User: What surface of the target, a probable bacterial nicotinate-nucleotide adenylyltransferase, does this minibinder cover?

Target sequence: MRVGLFFGTFNPLHNAHIGICNKLLEKKLIDEVWLVPTPHSPDKNPEKLIDISIRLDMINLVIDKIRNVKVSEIELGMKKPNFTYLTLKELKKKFPHNEFVVIMGEDNFLNFDTWKNNKFINSNFQIIPYPRSKRSTNDIFDDYFDISSSAIRDLVKRNSDISDLVPEVIGNYIKRKALYR

Starting binder: QLSKKLRKGIKKAIKLAKALKAKNKKNAKAYKKLAKALKKLLKSGASDRATKNNLLRILYRFIRVVEEDGAGIEGMSREEVIQELRQIIRAAQ

Predicted complex (target, then binder):
Amino acid sequence: MRVGLFFGTFNPLHNAHIGICNKLLEKKLIDEVWLVPTPHSPDKNPEKLIDISIRLDMINLVIDKIRNVKVSEIELGMKKPNFTYLTLKELKKKFPHNEFVVIMGEDNFLNFDTWKNNKFINSNFQIIPYPRSKRSTNDIFDDYFDISSSAIRDLVKRNSDISDLVPEVIGNYIKRKALYR
Amino acid sequence: QLSKKLRKGIKKAIKLAKALKAKNKKNAKAYKKLAKALKKLLKSGASDRATKNNLLRILYRFIRVVEEDGAGIEGMSREEVIQELRQIIRAAQ
Repeated sequence: MRVGLFFGTFNPLHNAHIGICNKLLEKKLIDEVWLVPTPHSPDKNPEKLIDISIRLDMINLVIDKIRNVKVSEIELGMKKPNFTYLTLKELKKKFPHNEFVVIMGEDNFLNFDTWKNNKFINSNFQIIPYPRSKRSTNDIFDDYFDISSSAIRDLVKRNSDISDLVPEVIGNYIKRKALYR
Repeated sequence: QLSKKLRKGIKKAIKLAKALKAKNKKNAKAYKKLAKALKKLLKSGASDRATKNNLLRILYRFIRVVEEDGAGIEGMSREEVIQELRQIIRAAQ
């Protein structure tokens, strides 16, 4: 089975994440998408990353309704810091019959040579970059996805409407739990 | 060893980079670097996976430079150059 690994904080999961998953599956480049939330921010600064259990709650509210999208909690049991190459080694060990494909943002892909053990990843895994702006670099994505978790968090802080940026169940969850205030 | 189609694509990208270098002095250094990277890739003994990933990354950078450049070459608009690069990307997938 070909599995696309979508790494991120998902803080929160939003419509761009879902759109990327749907497009990958629609193009039949992969059989399943696994969202791989990181428990800790690799960023040394600013906004406190909300607890992984809360982010998983929001992810599970959505993916239960989407065929062939799953969440992997693999990084929760791994030693900090969460380097992607170590996660990939662990996934290959645990699921030796899966072919893993790395899904990453286009900017990360262009700066990939700065990643820890990037040569291991580069030699052993197909990488599918996705655009986050109006760039026309790949035919896989005939649309772009201009939604970010940080913009959503800023809108919530200002009591602004986010109903077009997240699934309704996520928006309701954020409001009910008073997240990102 | 690289497939015949992949080698042809890399060679076409090198020709495009050289033509754009000659036409655009603002970005000539960037096109020179892209051509050099593509030539190294063509001579590389790297695995097929590494070659495909490296080509993809070089072509993504190439498209960004062409977008920034705002111009094409003789006989090809900017958009036509980007479409040629996309065809090479598709062949590498």

Model: It covers a patch of helix, strand and loop between the target's Glu106 and Ile140, mainly with its third helix and partly with its fourth. Residues numbered above 100 here are the target's; the rest are the binder's. All structures and shifts in binding are computed predictions, not measurements.

User: Should R49Q/E67D/Q93L be avoided?

Model: No, it boosts predicted binding. Gln49 keeps the arginine's packing against Ser123, Phe125 and Gln126, giving up Asn124. The shorter Asp67 retains the salt bridge to Arg135 and also packs against it. At the binder's tip, Leu93 rests on Ile140, which glutamine only grazed. That hydrophobic pairing plausibly helps, though the changes share the credit. This becomes the parent sequence, the base for the next round.

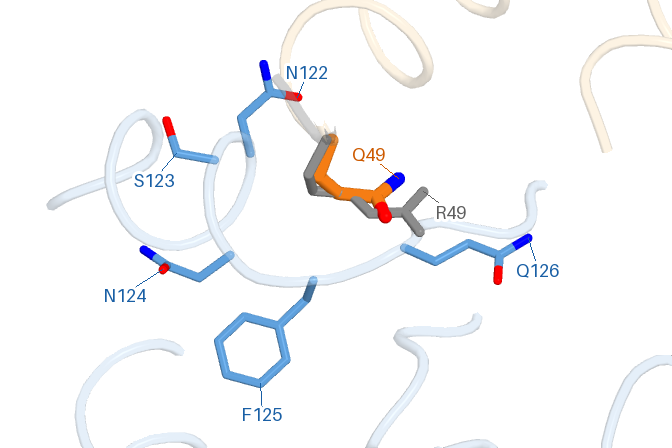
R49Q beside target residues Asn122 to Gln126, with the old side chain gray, the new one orange and the target blue. Here and below, any dashes link polar atoms that lie close in one sampled model; only those that persist from model to model count as bonds in the text.

User: Could N54A/Q87D cost the binder some of its grip?

Model: Yes, the predicted grip loosens. Alanine cannot make Asn54's hydrogen bond to Asn122. On the fourth helix, Asp87 loses glutamine's hydrogen bond to Asp139, and its negative charge is a poor match for that residue. Either loss could be responsible.

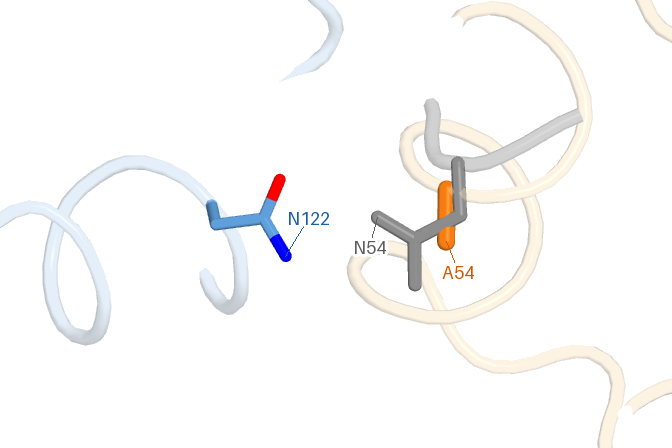
N54A beside the target's Asn122.

User: Tell me whether Q49M/A50R/L93Q affects binding.

Model: It seems to: predicted binding weakens. Met49 packs much as glutamine did, but Arg50 loses alanine's backbone hydrogen bond to Asn122, and Gln93 only brushes Ile140. A bulky residue at 50 may hinder the backbones' close approach.

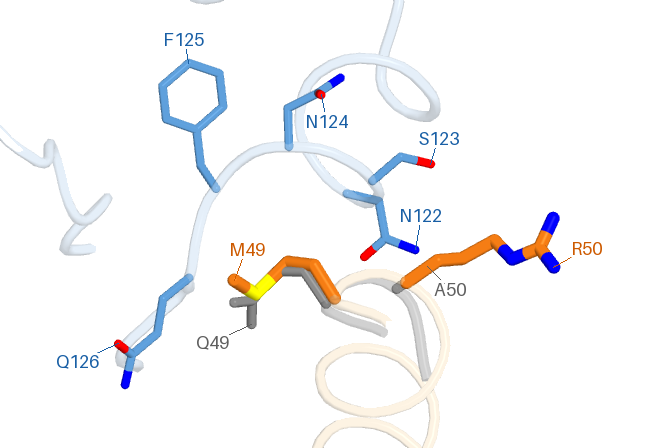
Q49M/A50R near target residues Asn122 to Gln126.

User: In the model, does A50S/R64W tighten or loosen the complex?

Model: It loosens the modelled complex. The small Ser50 keeps the backbone bond to Asn122 and adds a hydrogen bond. Trp64, however, finds no steady partner, whereas arginine formed salt bridges with Glu106 and Asp107 and lay against Leu110. Leaving that acidic pair without a positive charge is the likelier cause.

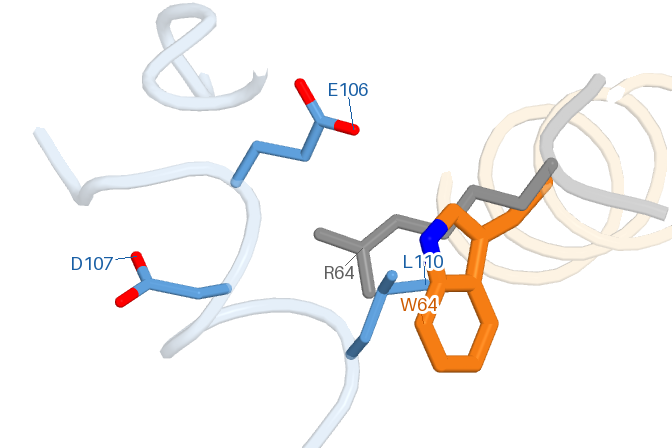
R64W with the target's Glu106, Asp107 and Leu110.

User: Following R61W/Q87Y/R90Y, how does the binder compare with the parent sequence?

Model: It is predicted to bind comparably, so the parent stays. Trp61 still touches Leu110 but loses arginine's hydrogen bond to its backbone, and Tyr87 lets go of Asp139. Tyr90 keeps the packing on Asp139 and Ile140 and adds hydrogen bonds to their backbones, perhaps offsetting those losses.

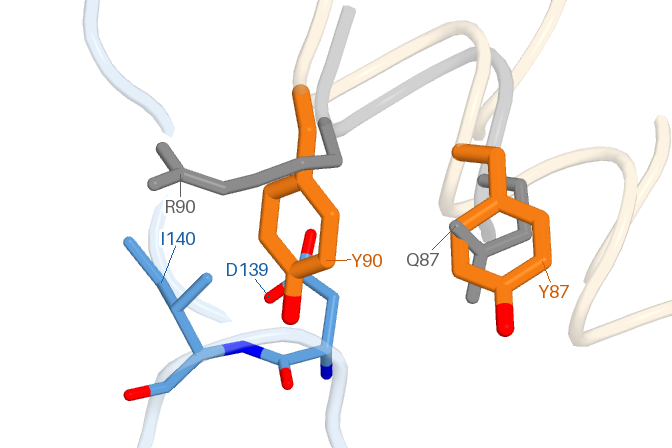
R90Y/Q87Y near the target's Asp139 and Ile140.

User: Should L34A/I63F be avoided?

Model: No, predicted binding improves. Position 34, on the second helix, makes no steady target contact with either side chain. Ile63 hardly reached Arg135, while Phe63 lies across Arg135, Ser136 and Thr137. The broad ring covering this loop probably explains the gain, although an indirect effect of Ala34 remains possible. Both changes enter the parent sequence.

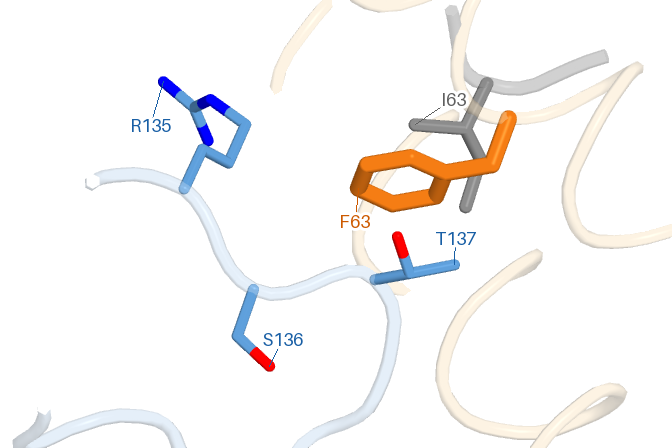
I63F with the target's Arg135, Ser136 and Thr137.

User: Could Q49R/F63I/L93Q cost the binder some grip?

Model: Yes, the modelled grip loosens. All three restore starting residues. Arg49 regains Asn124, but Ile63 touches only Thr137, and Gln93 gives up leucine's firm packing on Ile128, Asn138 and Ile140, along with its backbone bond to Gln126. This suggests that hydrophobic coverage here is useful.

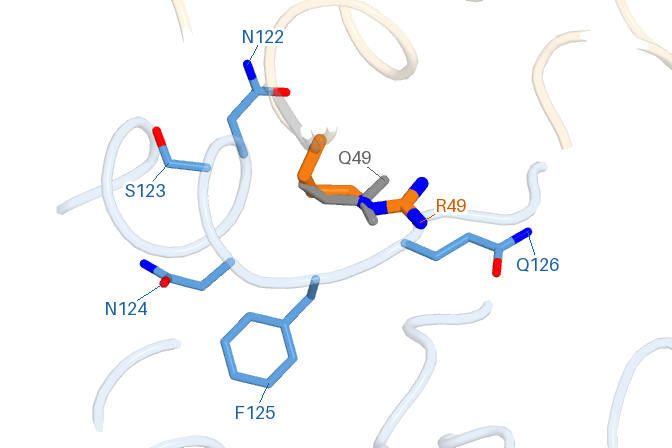
Q49R near target residues Asn122 to Gln126.

User: Tell me whether Q49R/R57Q affects binding.

Model: It seems to: computed binding weakens. Arg49 again adds Asn124. Gln57 keeps arginine's packing and backbone hydrogen bond at Phe109, but loses Phe112 and the hydrogen bond to Asn122. Glutamine may be too short to span that site, though Arg49 could also contribute.

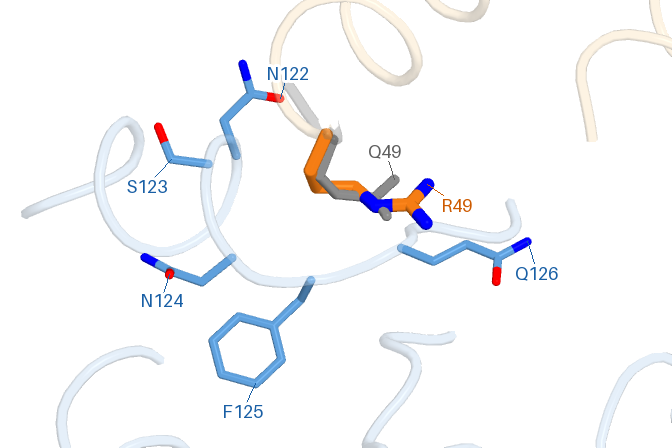
Q49R beside the target's Ser123, Asn124, Phe125 and Gln126.

User: Does N53I/F63Y/D67E tighten or loosen the modelled complex?

Model: It loosens it greatly. Asn53 hydrogen-bonds to the backbone of Asn122, Phe125 and Ile127. Isoleucine packs nearby but has no polar group to replace those bonds, probably a costly loss. Tyr63 also retains only Thr137, and Glu67 loses the salt bridge to Arg135, so the blame cannot be assigned to one change.

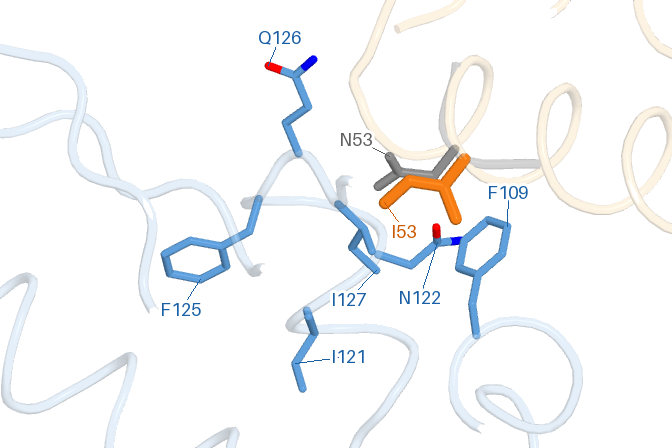
N53I among the target's Phe109, Asn122, Phe125 and Ile127.

User: Following L56V/R64V, how does the binder compare with the parent sequence?

Model: It is predicted to bind far worse. Leu56 sits against the hydrophobic Phe109 and Pro129, and the shorter valine reaches only Phe109. Val64 abandons Glu106, Asp107 and Leu110, while the binder's Phe63 and Asp67 also lose Arg135. As with tryptophan, removing the charge at 64 looks costly.

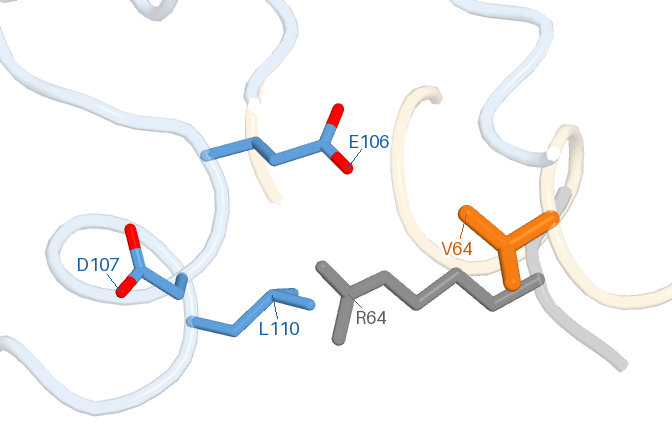
R64V with the target's Glu106, Asp107 and Leu110.

User: Should L56Y/R57W/R90I be avoided?

Model: Yes, predicted binding drops sharply. Tyr56 leaves Phe109 for Ile140 while keeping Pro129. Trp57 packs against Phe109 and Leu110 without arginine's hydrogen bonds, and Ile90 loses most of arginine's contact with Ile140. The binder shifts position and its Tyr60 loses the hydrogen bond to Asn138, suggesting that these neighbouring rings are too bulky together.

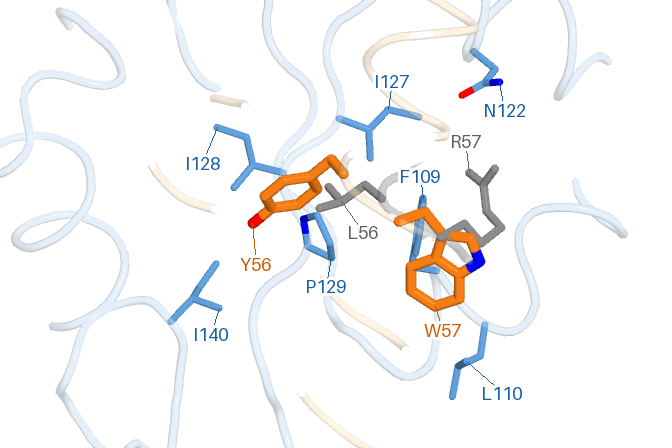
R57W/L56Y near the target's Phe109, Leu110, Pro129 and Ile140.

User: Could L56K/R64T cost the binder some grip?

Model: Yes, the predicted grip loosens greatly. Lys56 trades Pro129 for a hydrogen bond to the Ile127 backbone, bringing charge into a hydrophobic spot. Thr64 makes no steady contact, so even a polar replacement fails to engage the acidic pair that arginine held.

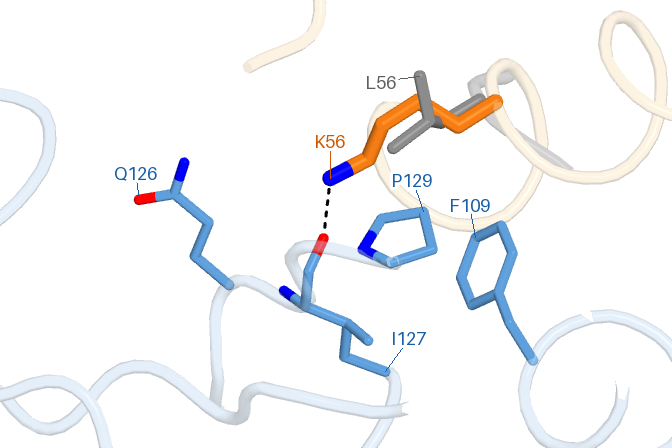
L56K with the target's Phe109, Gln126, Ile127 and Pro129.

User: Tell me whether D67T/R78I/E79D affects binding.

Model: It doesn't appear to in the predictions, and the parent stays. Thr67 and the fourth helix's Asp79 lose their predecessors' salt bridges to Arg135, while Ile78 removes a positive charge close to it. Relief of repulsion may balance the lost attraction, or these charges may simply matter little.

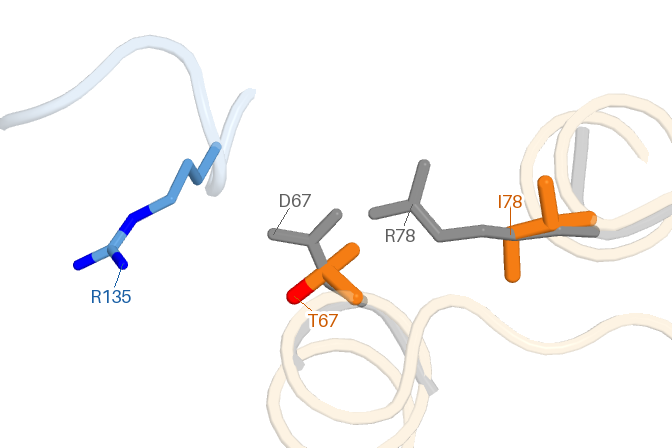
D67T/R78I beside the target's Arg135.

User: In the model, does L56I/R57N tighten or loosen the complex?

Model: It loosens the modelled complex. Ile56 keeps Phe109 but loses Pro129. Asn57, like glutamine earlier, holds Phe109 yet misses Phe112 and Asn122, strengthening the inference that arginine's reach matters.

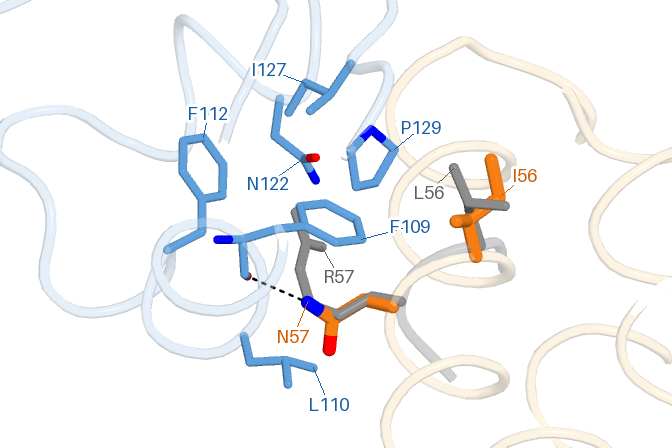
R57N/L56I near the target's Phe109, Phe112, Asn122 and Pro129.

User: Following Q49I/N53Q/I82V, how does the binder compare with the parent sequence?

Model: It is predicted to bind worse. Ile49 trades Phe125 and Gln126 for Asn124, and Val82 on the fourth helix largely withdraws from Arg135. Gln53 preserves asparagine's hydrogen bonds, but the binder's Ala50 loses its backbone bond to Asn122. The longer amide may nudge the helix away, though the other changes could too.

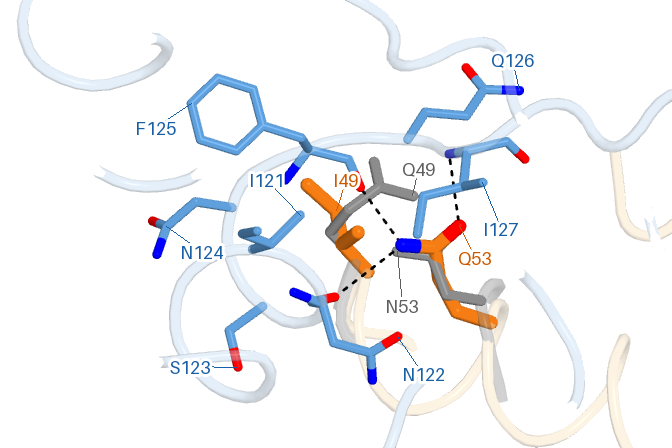
N53Q/Q49I along target residues Ile121 to Ile127.

User: Should N54D/L56M be avoided?

Model: Not necessarily; it is predicted to be neutral, and the parent stays. Asp54 keeps the hydrogen bond to Asn122 that alanine lost. The flexible, hydrophobic Met56 holds Phe109 without Pro129, so losing Pro129 alone probably does not explain the earlier drops involving position 56.

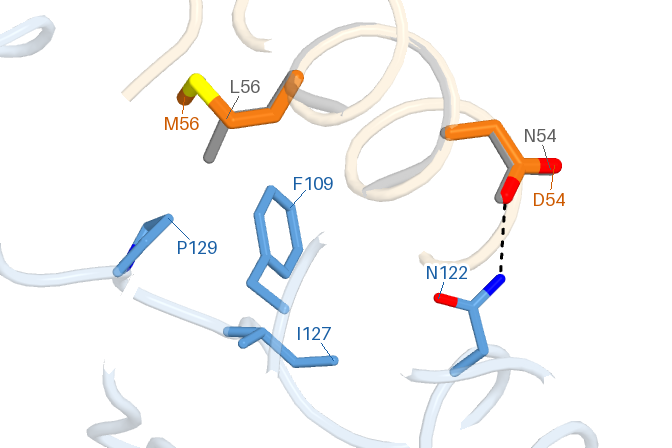
L56M/N54D near the target's Phe109, Asn122, Ile127 and Pro129.

User: Which design comes out best overall?

Model: The one carrying L34A/R49Q/I63F/E67D/Q93L, from the first and sixth rounds. It is predicted to bind far better than the start, with a confidently modelled interface.

Final binder: QLSKKLRKGIKKAIKLAKALKAKNKKNAKAYKKAAKALKKLLKSGASDQATKNNLLRILYRFFRVVDEDGAGIEGMSREEVIQELRQIIRAAL

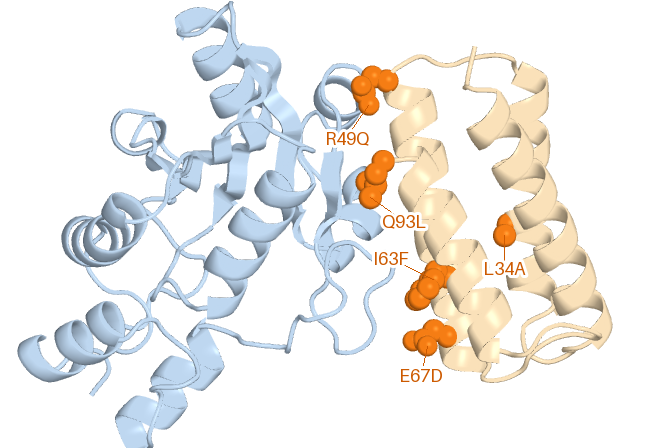
The whole final complex, with the target pale blue, the binder pale orange and side chains that differ from the start as orange spheres.

User: What does this target want from a binder?

Model: The predictions favor a helix that combines polar anchors with hydrophobic packing. Arg64 meets the acidic Glu106 and Asp107, Asn53 bonds to the backbone at Asn122, Phe125 and Ile127, and Arg57 spans Phe109, Phe112 and Asn122. Around Asn122, they also favor glutamine at 49, a small residue at 50 and a hydrogen-bonding one at 54.

For packing, they favor leucine or methionine at 56 against Phe109, phenylalanine at 63 over the Arg135 loop, and leucine at 93 against Ile140. Tyr60, never varied, lies centrally and bonds to Asn138. Positions 61, 67, 78, 79, 87 and 90 appear more tolerant in the combinations tried.

The predictions argue against uncharged residues at 64, isoleucine at 53, shorter or aromatic residues at 57, and charged, aromatic or beta-branched ones at 56. Since every round combines changes, each single-position preference remains an inference.